Student: The target is a type II toxin-antitoxin system HicA family toxin from Aquimarina sp. MAR_2010_214: MKQEGIYSVAQLAAYLKSEAYHLTYRQGSNDAYYNPRNRQYIFIPIFHERLLSKEEIIELFTESKATDLPPELEYHRFTLYLHAR

The starting nanobody, numbered sequentially, is: QVQLQESGGGLVQAGGSLRLSCAVSGSIFSRLVIGWYRQAPGKQREFVASISINGRAGYRDSVKGRFTISRDNAKNTVYLQMNSLKPEDTAVYYCNADDPDAYLTGDPEEYWGQGTQVTVSS

The predicted pose of the binder on its target:
Amino acid sequence: MKQEGIYSVAQLAAYLKSEAYHLTYRQGSNDAYYNPRNRQYIFIPIFHERLLSKEEIIELFTESKATDLPPELEYHRFTLYLHAR
Amino acid sequence: QVQLQESGGGLVQAGGSLRLSCAVSGSIFSRLVIGWYRQAPGKQREFVASISINGRAGYRDSVKGRFTISRDNAKNTVYLQMNSLKPEDTAVYYCNADDPDAYLTGDPEEYWGQGTQVTVSS
Repeated sequence: MKQEGIYSVAQLAAYLKSEAYHLTYRQGSNDAYYNPRNRQYIFIPIFHERLLSKEEIIELFTESKATDLPPELEYHRFTLYLHAR
Repeated sequence: QVQLQESGGGLVQAGGSLRLSCAVSGSIFSRLVIGWYRQAPGKQREFVASISINGRAGYRDSVKGRFTISRDNAKNTVYLQMNSLKPEDTAVYYCNADDPDAYLTGDPEEYWGQGTQVTVSS
């Protein structure tokens, strides 16, 4: 039974790296990950142990415009990545 | 230990083609994100292309449409097909492997090859 909705920043960063996003620079308390397929950036908190809810992750995807899929589908792909581990 | 060995570089005339190979030794090839970077004399190393663990390719704008990255998980090898080469593509090309799980395990985040020279003459 999967536990819904709480993931670490480290898990999100691992997913982005697995999809070939590039960590590029820091802006305030966030790191910028570059998607070379659409040339957009997603900004994620720098503290890898910080926990994010499902809603926070979807909001990060939505605001960034950096995802390859619509935000909710990108979230599902992220959870499949974690499940396969 | 992950080790990377580039091959396929050389001298080619403008408009020509080369295929670079990056052979990866180690047990975790399918979990690595593989990319190519290049460095010309006096310049900073720059991103060229990368391929995700699921085969999604991304490119530097100046090479998009001319270069194609691909991976063969059965052979633990990544290729960079370089077509329509220009003198500006002259550089040492480096293979890079990035381990997405490094944040979770504390292992080395990335690995680099020794580089292979590509020279494009006019």

Tutor: All structures and binding effects here are computed, not measured.

Student: What are I51M, Y103F and E109D likely to do to binding?

Tutor: Likely diminish it. In CDR3, Tyr103 packs against target Lys17 and Glu109 forms a salt bridge with it, while CDR2's Ile51 grazes target Ala20. Shorter aspartate might reach the lysine poorly, but the variant has no reliable pose to check.

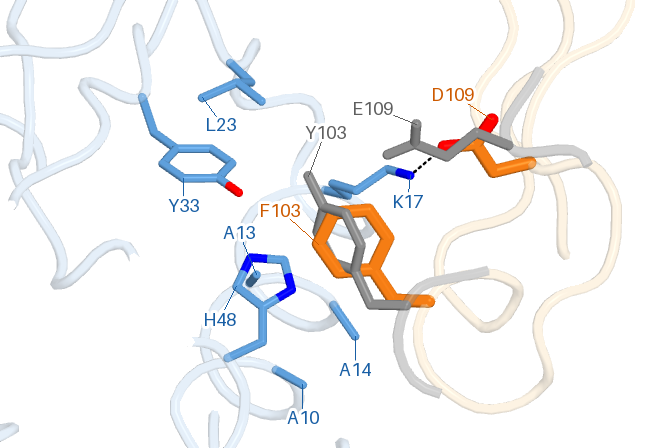
Y103F and E109D near target Lys17, with old side chains gray, new ones orange and target residues blue. Throughout, dashed lines are the polar contacts of just the one model drawn; only those that persist from model to model count as bonds in the text.

Student: With S52F and G58D, would binding suffer?

Tutor: Yes, predicted binding suffers badly, and the pose is uncertain. CDR2's small Ser52 sits against target Glu19, where a ring may not fit. Gly58 only brushes the target's Pro36 and Arg37.

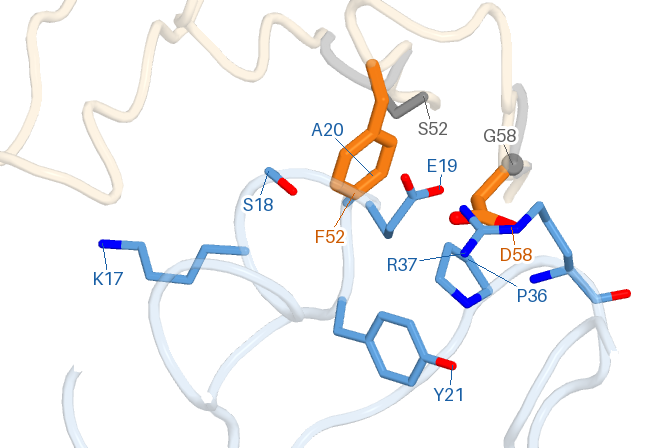
S52F and G58D overlaid on the earlier pose, near target Glu19 and Arg37.

Student: Is it true that S50Y, I53S and P100W leave binding unaffected?

Tutor: No, predicted binding drops sharply, with no convincing pose. Ile53 packs against target Ser18 and Tyr81, and Pro100 against the target helix at Ala14, Lys17 and Ser18. Serine offers less packing surface, while rings at 50 and 100 may crowd the interface.

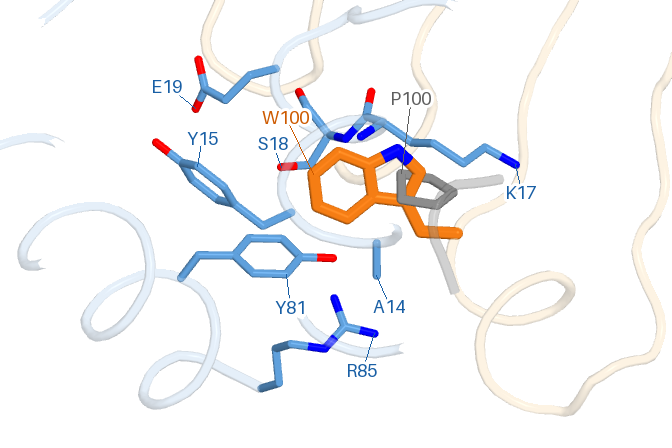
P100W overlaid on the earlier pose, near target Ala14, Lys17 and Ser18.

Student: What's the effect of D99A, P100N and Y103Q?

Tutor: Negative, strongly, and the predicted pose is unreliable. Asp99 hardly reaches target Lys17, so losing the Pro100 and Tyr103 rings that rest against it may matter more.

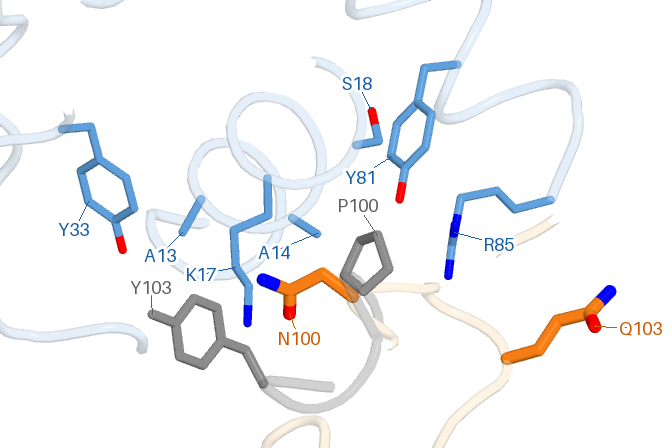
P100N and Y103Q overlaid on the earlier pose, near target Ala14 and Lys17.

Student: What are N54S, D98Q and E109Y likely to do?

Tutor: Likely enhance binding greatly, so this becomes the working design. Ser54 keeps asparagine's hydrogen bond to target Glu19, and Ser52 gains one. Both substituted acids give up their salt bridges to target Lys17, but Tyr109 packs against it. Smaller serine may help CDR2 settle, though no substitution can be credited alone.

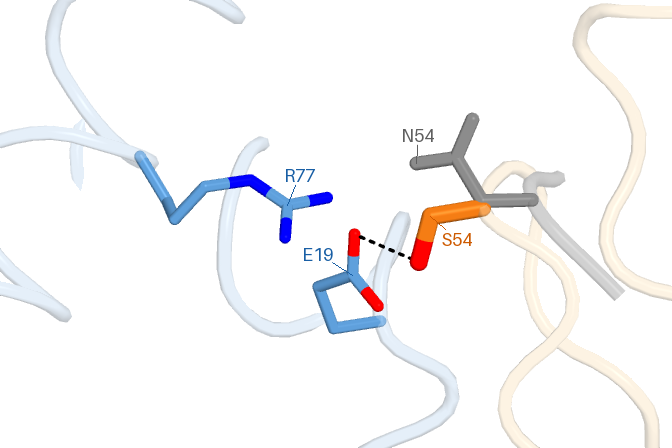
N54S near target Glu19 and Arg77.

Student: Would binding suffer with S52V and Y59E?

Tutor: Yes, heavily, in a prediction that yields no dependable pose. Valine lacks the hydroxyl that Ser52 offers target Glu19, a plausible cause since Tyr59 only skims target Pro36.

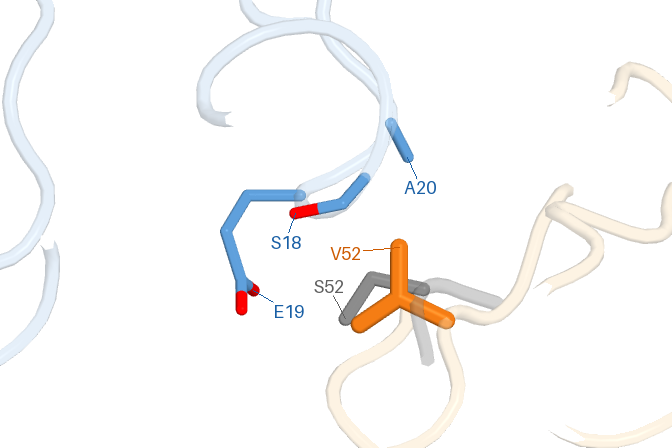
S52V overlaid on the earlier pose, near target Glu19.

Student: Do I34M, A57D and Q98D leave binding unaffected?

Tutor: No, predicted binding rises, and all three enter the working design. Asp98 restores the salt bridge to target Lys17 that neutral glutamine lacks, and the binder's Arg56 gains a hydrogen bond to target Tyr15. Met34 makes no lasting target contact, and Asp57, like alanine, just grazes target Arg37.

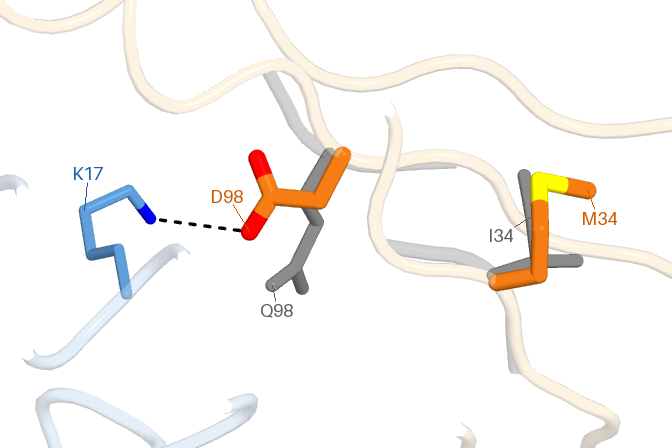
Q98D and I34M, with target Lys17.

Student: What's the effect of S52L and D101E?

Tutor: Negative, with a large predicted loss. Leu52 packs against target Glu19 but cannot hydrogen-bond through its side chain. Glu101 loses aspartate's hydrogen bond to target Tyr81 and salt bridge to target Arg85, despite keeping the charge. The nanobody shifts, breaking Ile53's backbone hydrogen bond to target Ser18.

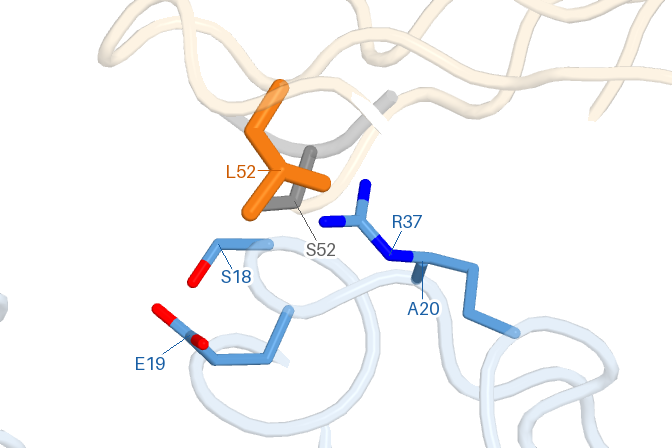
S52L near target Glu19, Ala20 and Arg37.

Student: What are S52D, S54N and D101E likely to do?

Tutor: Likely diminish binding greatly, and no clear pose emerges. Both serines donate hydrogen bonds to target Glu19, which would probably repel Asp52. The longer acid at 101 may contribute too.

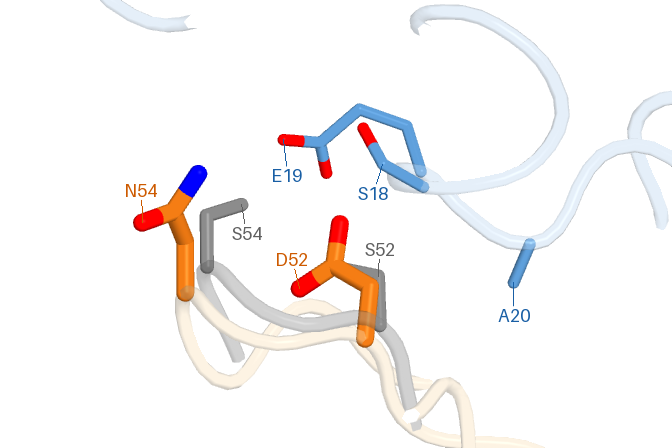
S52D and S54N overlaid on the earlier pose, near target Glu19.

Student: Would L104V and P108K make binding suffer?

Tutor: No, predicted binding improves, and both join the working design. Leu104 packs on target Ala14, whereas valine also covers Ala10 and Ala13, suggesting that a compact hydrophobe suits this alanine-rich helix face. Tyr103 gains packing on target Leu23 and a hydrogen bond to target Tyr33. Neither residue at 108 makes steady contact.

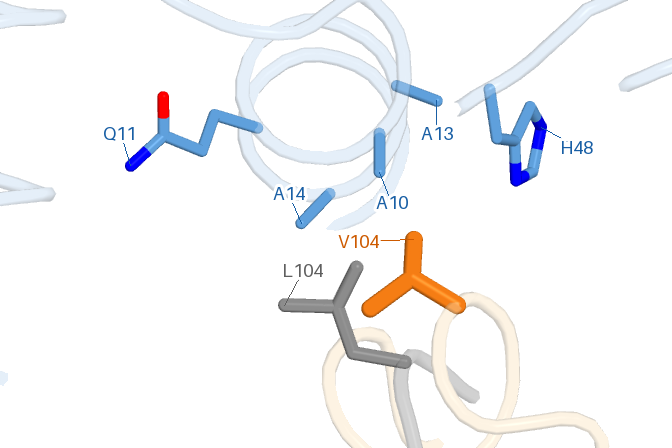
L104V near target Ala10, Ala13 and Ala14.

Student: Is binding unaffected by S50K and R56Y?

Tutor: No, predicted binding falls steeply, leaving the pose uncertain. Arg56 forms salt bridges with the target's Glu19, Asp68 and Glu74, which tyrosine cannot replace. Lys50 also adds bulk and charge where serine just brushes target Ala20, His22 and Pro36.

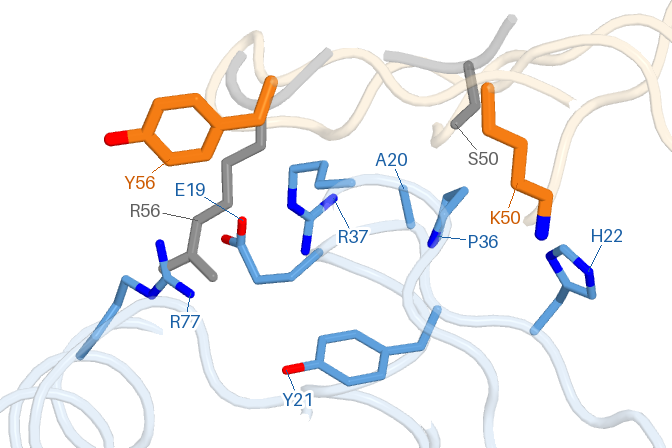
R56Y and S50K near target Glu19, His22 and Arg37.

Student: And the effect of S54E and D98I?

Tutor: Negative, by a wide predicted margin and without a trustworthy pose. Glu54 would put like charge beside target Glu19, and Ile98 cannot pair with target Lys17. An earlier working design manages without that bridge, so I suspect Glu54 more.

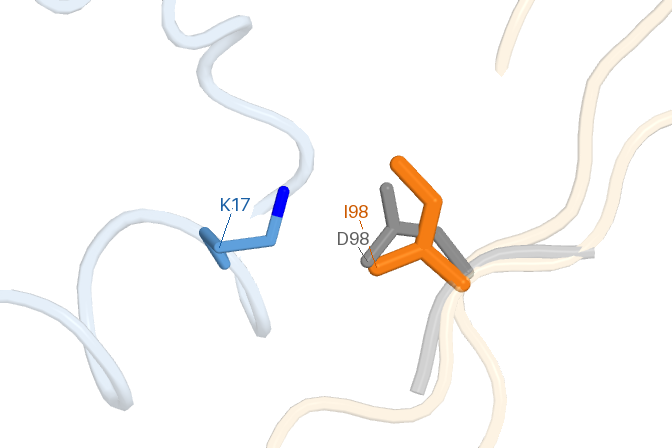
D98I overlaid on the earlier pose, near target Lys17.

Student: What are S54Y and D101N likely to do?

Tutor: Likely weaken binding considerably. Tyr54 packs against target Glu19, but both serine hydrogen bonds to it disappear. Neutral Asn101 keeps the bond to target Tyr81 while losing the salt bridge to Arg85.

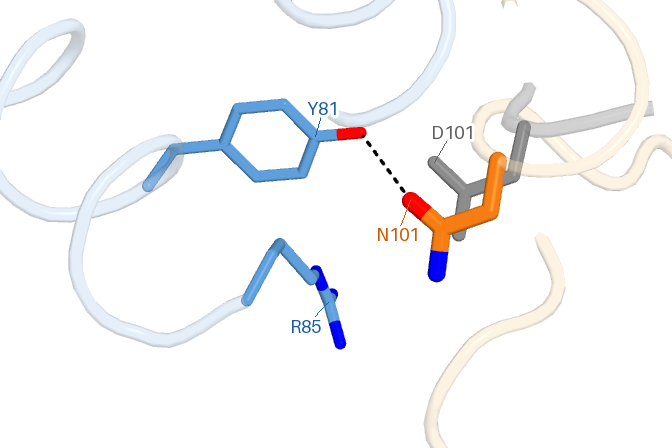
D101N near target Tyr81 and Arg85.

Student: Would binding suffer with S54R, D101M and V104T?

Tutor: Yes, predicted binding suffers greatly. Arg54 forms a salt bridge with target Glu19, but approaches the target's positive Arg77, and Ser52's hydrogen bond goes. Met101 scarcely reaches target Tyr81 and Arg85, and the more polar Thr104 keeps only Ala14 of the target's alanine patch.

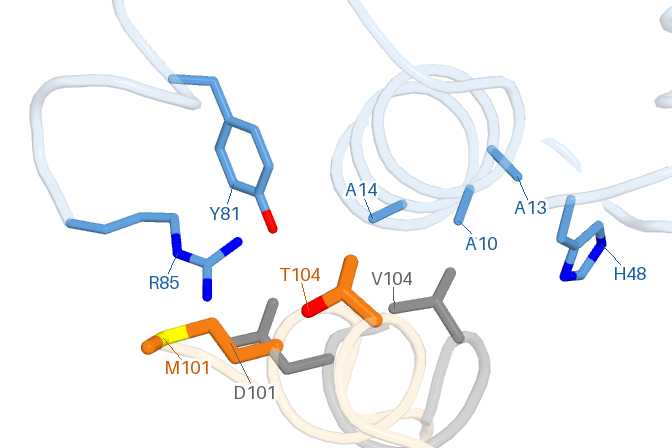
V104T and D101M near target Ala14, Tyr81 and Arg85.

Student: Is it true that V33Q and V104L leave binding unaffected?

Tutor: No, predicted binding drops a long way. In CDR1, Gln33 packs on target Ser18 and Ala20 as valine does, while Leu104 trades target Ala13 for Gln11. Arg56 and Asp101 lose their hydrogen bonds to target Tyr15 and Tyr81. Earlier working designs tolerate Leu104, so the larger, polar glutamine may be the greater problem.

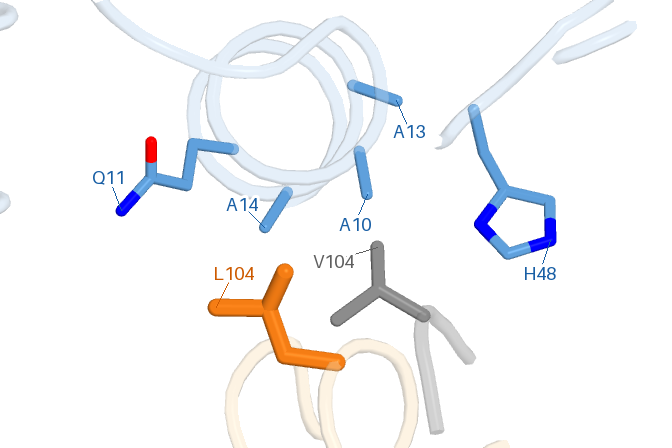
V104L near target Ala10, Gln11, Ala13 and Ala14.

Student: What's the effect of V33D and S54T?

Tutor: Negative, markedly, with no firm predicted pose. Asp33 would place a charge where valine packs against target Ser18 and Ala20. Thr54 keeps a hydroxyl for target Glu19, though its methyl might crowd the site.

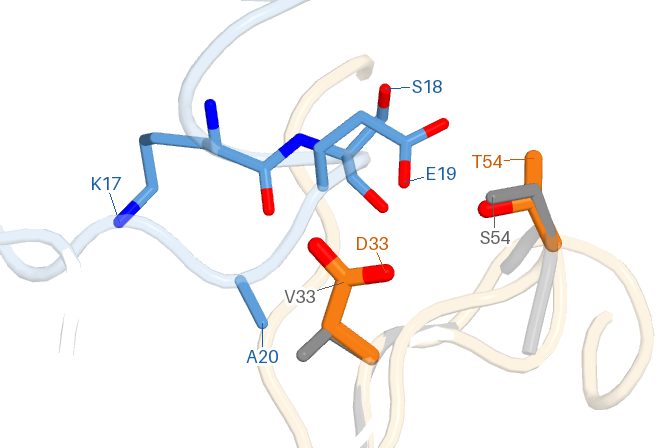
V33D and S54T overlaid on the earlier pose, near target Ser18, Glu19 and Ala20.

Student: What are D57T and Y103W likely to do?

Tutor: Likely diminish binding substantially. Position 57 still only grazes target Arg37. Trp103 keeps packing on target Lys17 and His48 and adds Ala13, but loses Leu23 and the hydrogen bond to target Tyr33. The binder's Tyr109 also loses Lys17, suggesting that the larger ring fits poorly.

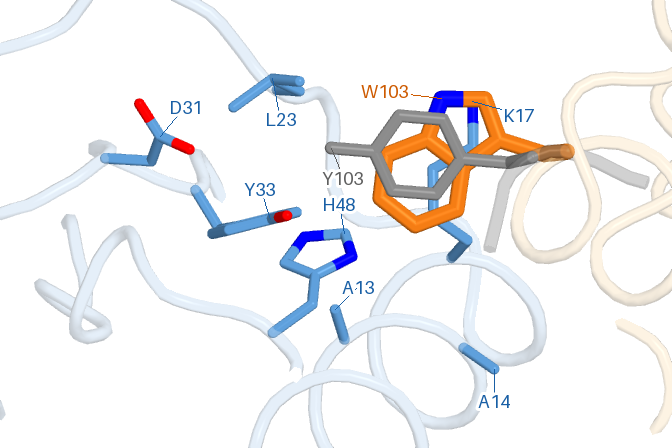
Y103W near target Lys17, Leu23, Tyr33 and His48.

Student: Which design comes out best overall?

Tutor: The one carrying I34M, N54S, A57D, L104V, P108K and E109Y. It has a confidently modelled interface and far better predicted binding than the start: QVQLQESGGGLVQAGGSLRLSCAVSGSIFSRLVMGWYRQAPGKQREFVASISISGRDGYRDSVKGRFTISRDNAKNTVYLQMNSLKPEDTAVYYCNADDPDAYVTGDKYEYWGQGTQVTVSS

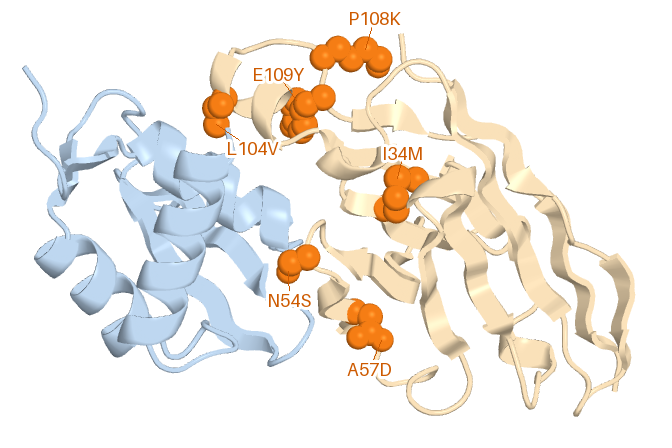
The final complex, with the target pale blue, the binder pale orange and side chains that differ from the start as orange spheres.

Student: What does this target want from a binder?

Tutor: The predictions favor small hydrogen-bond donors, Ser52 and Ser54, at target Glu19, with Arg56 bridging the nearby acids. They favor Asp98 pairing with target Lys17 while Pro100, Tyr103 and Tyr109 pack around it, and the short acid Asp101 at target Tyr81 and Arg85. Compact hydrophobes suit the rest: Val33 and Ile53 by target Ser18, and Val104 on the alanine patch. Framework Phe47 against target His22 and Pro36, and Asp61 pairing with target Arg39, complete the interface, though neither is varied.

Since the substitutions come in groups, individual preferences are inferences. The predictions argue against bulk or negative charge at 52 and 54, polar residues at 33, large side chains at 50, lengthening or neutralizing Asp101, and replacing Arg56, Pro100 or Tyr103.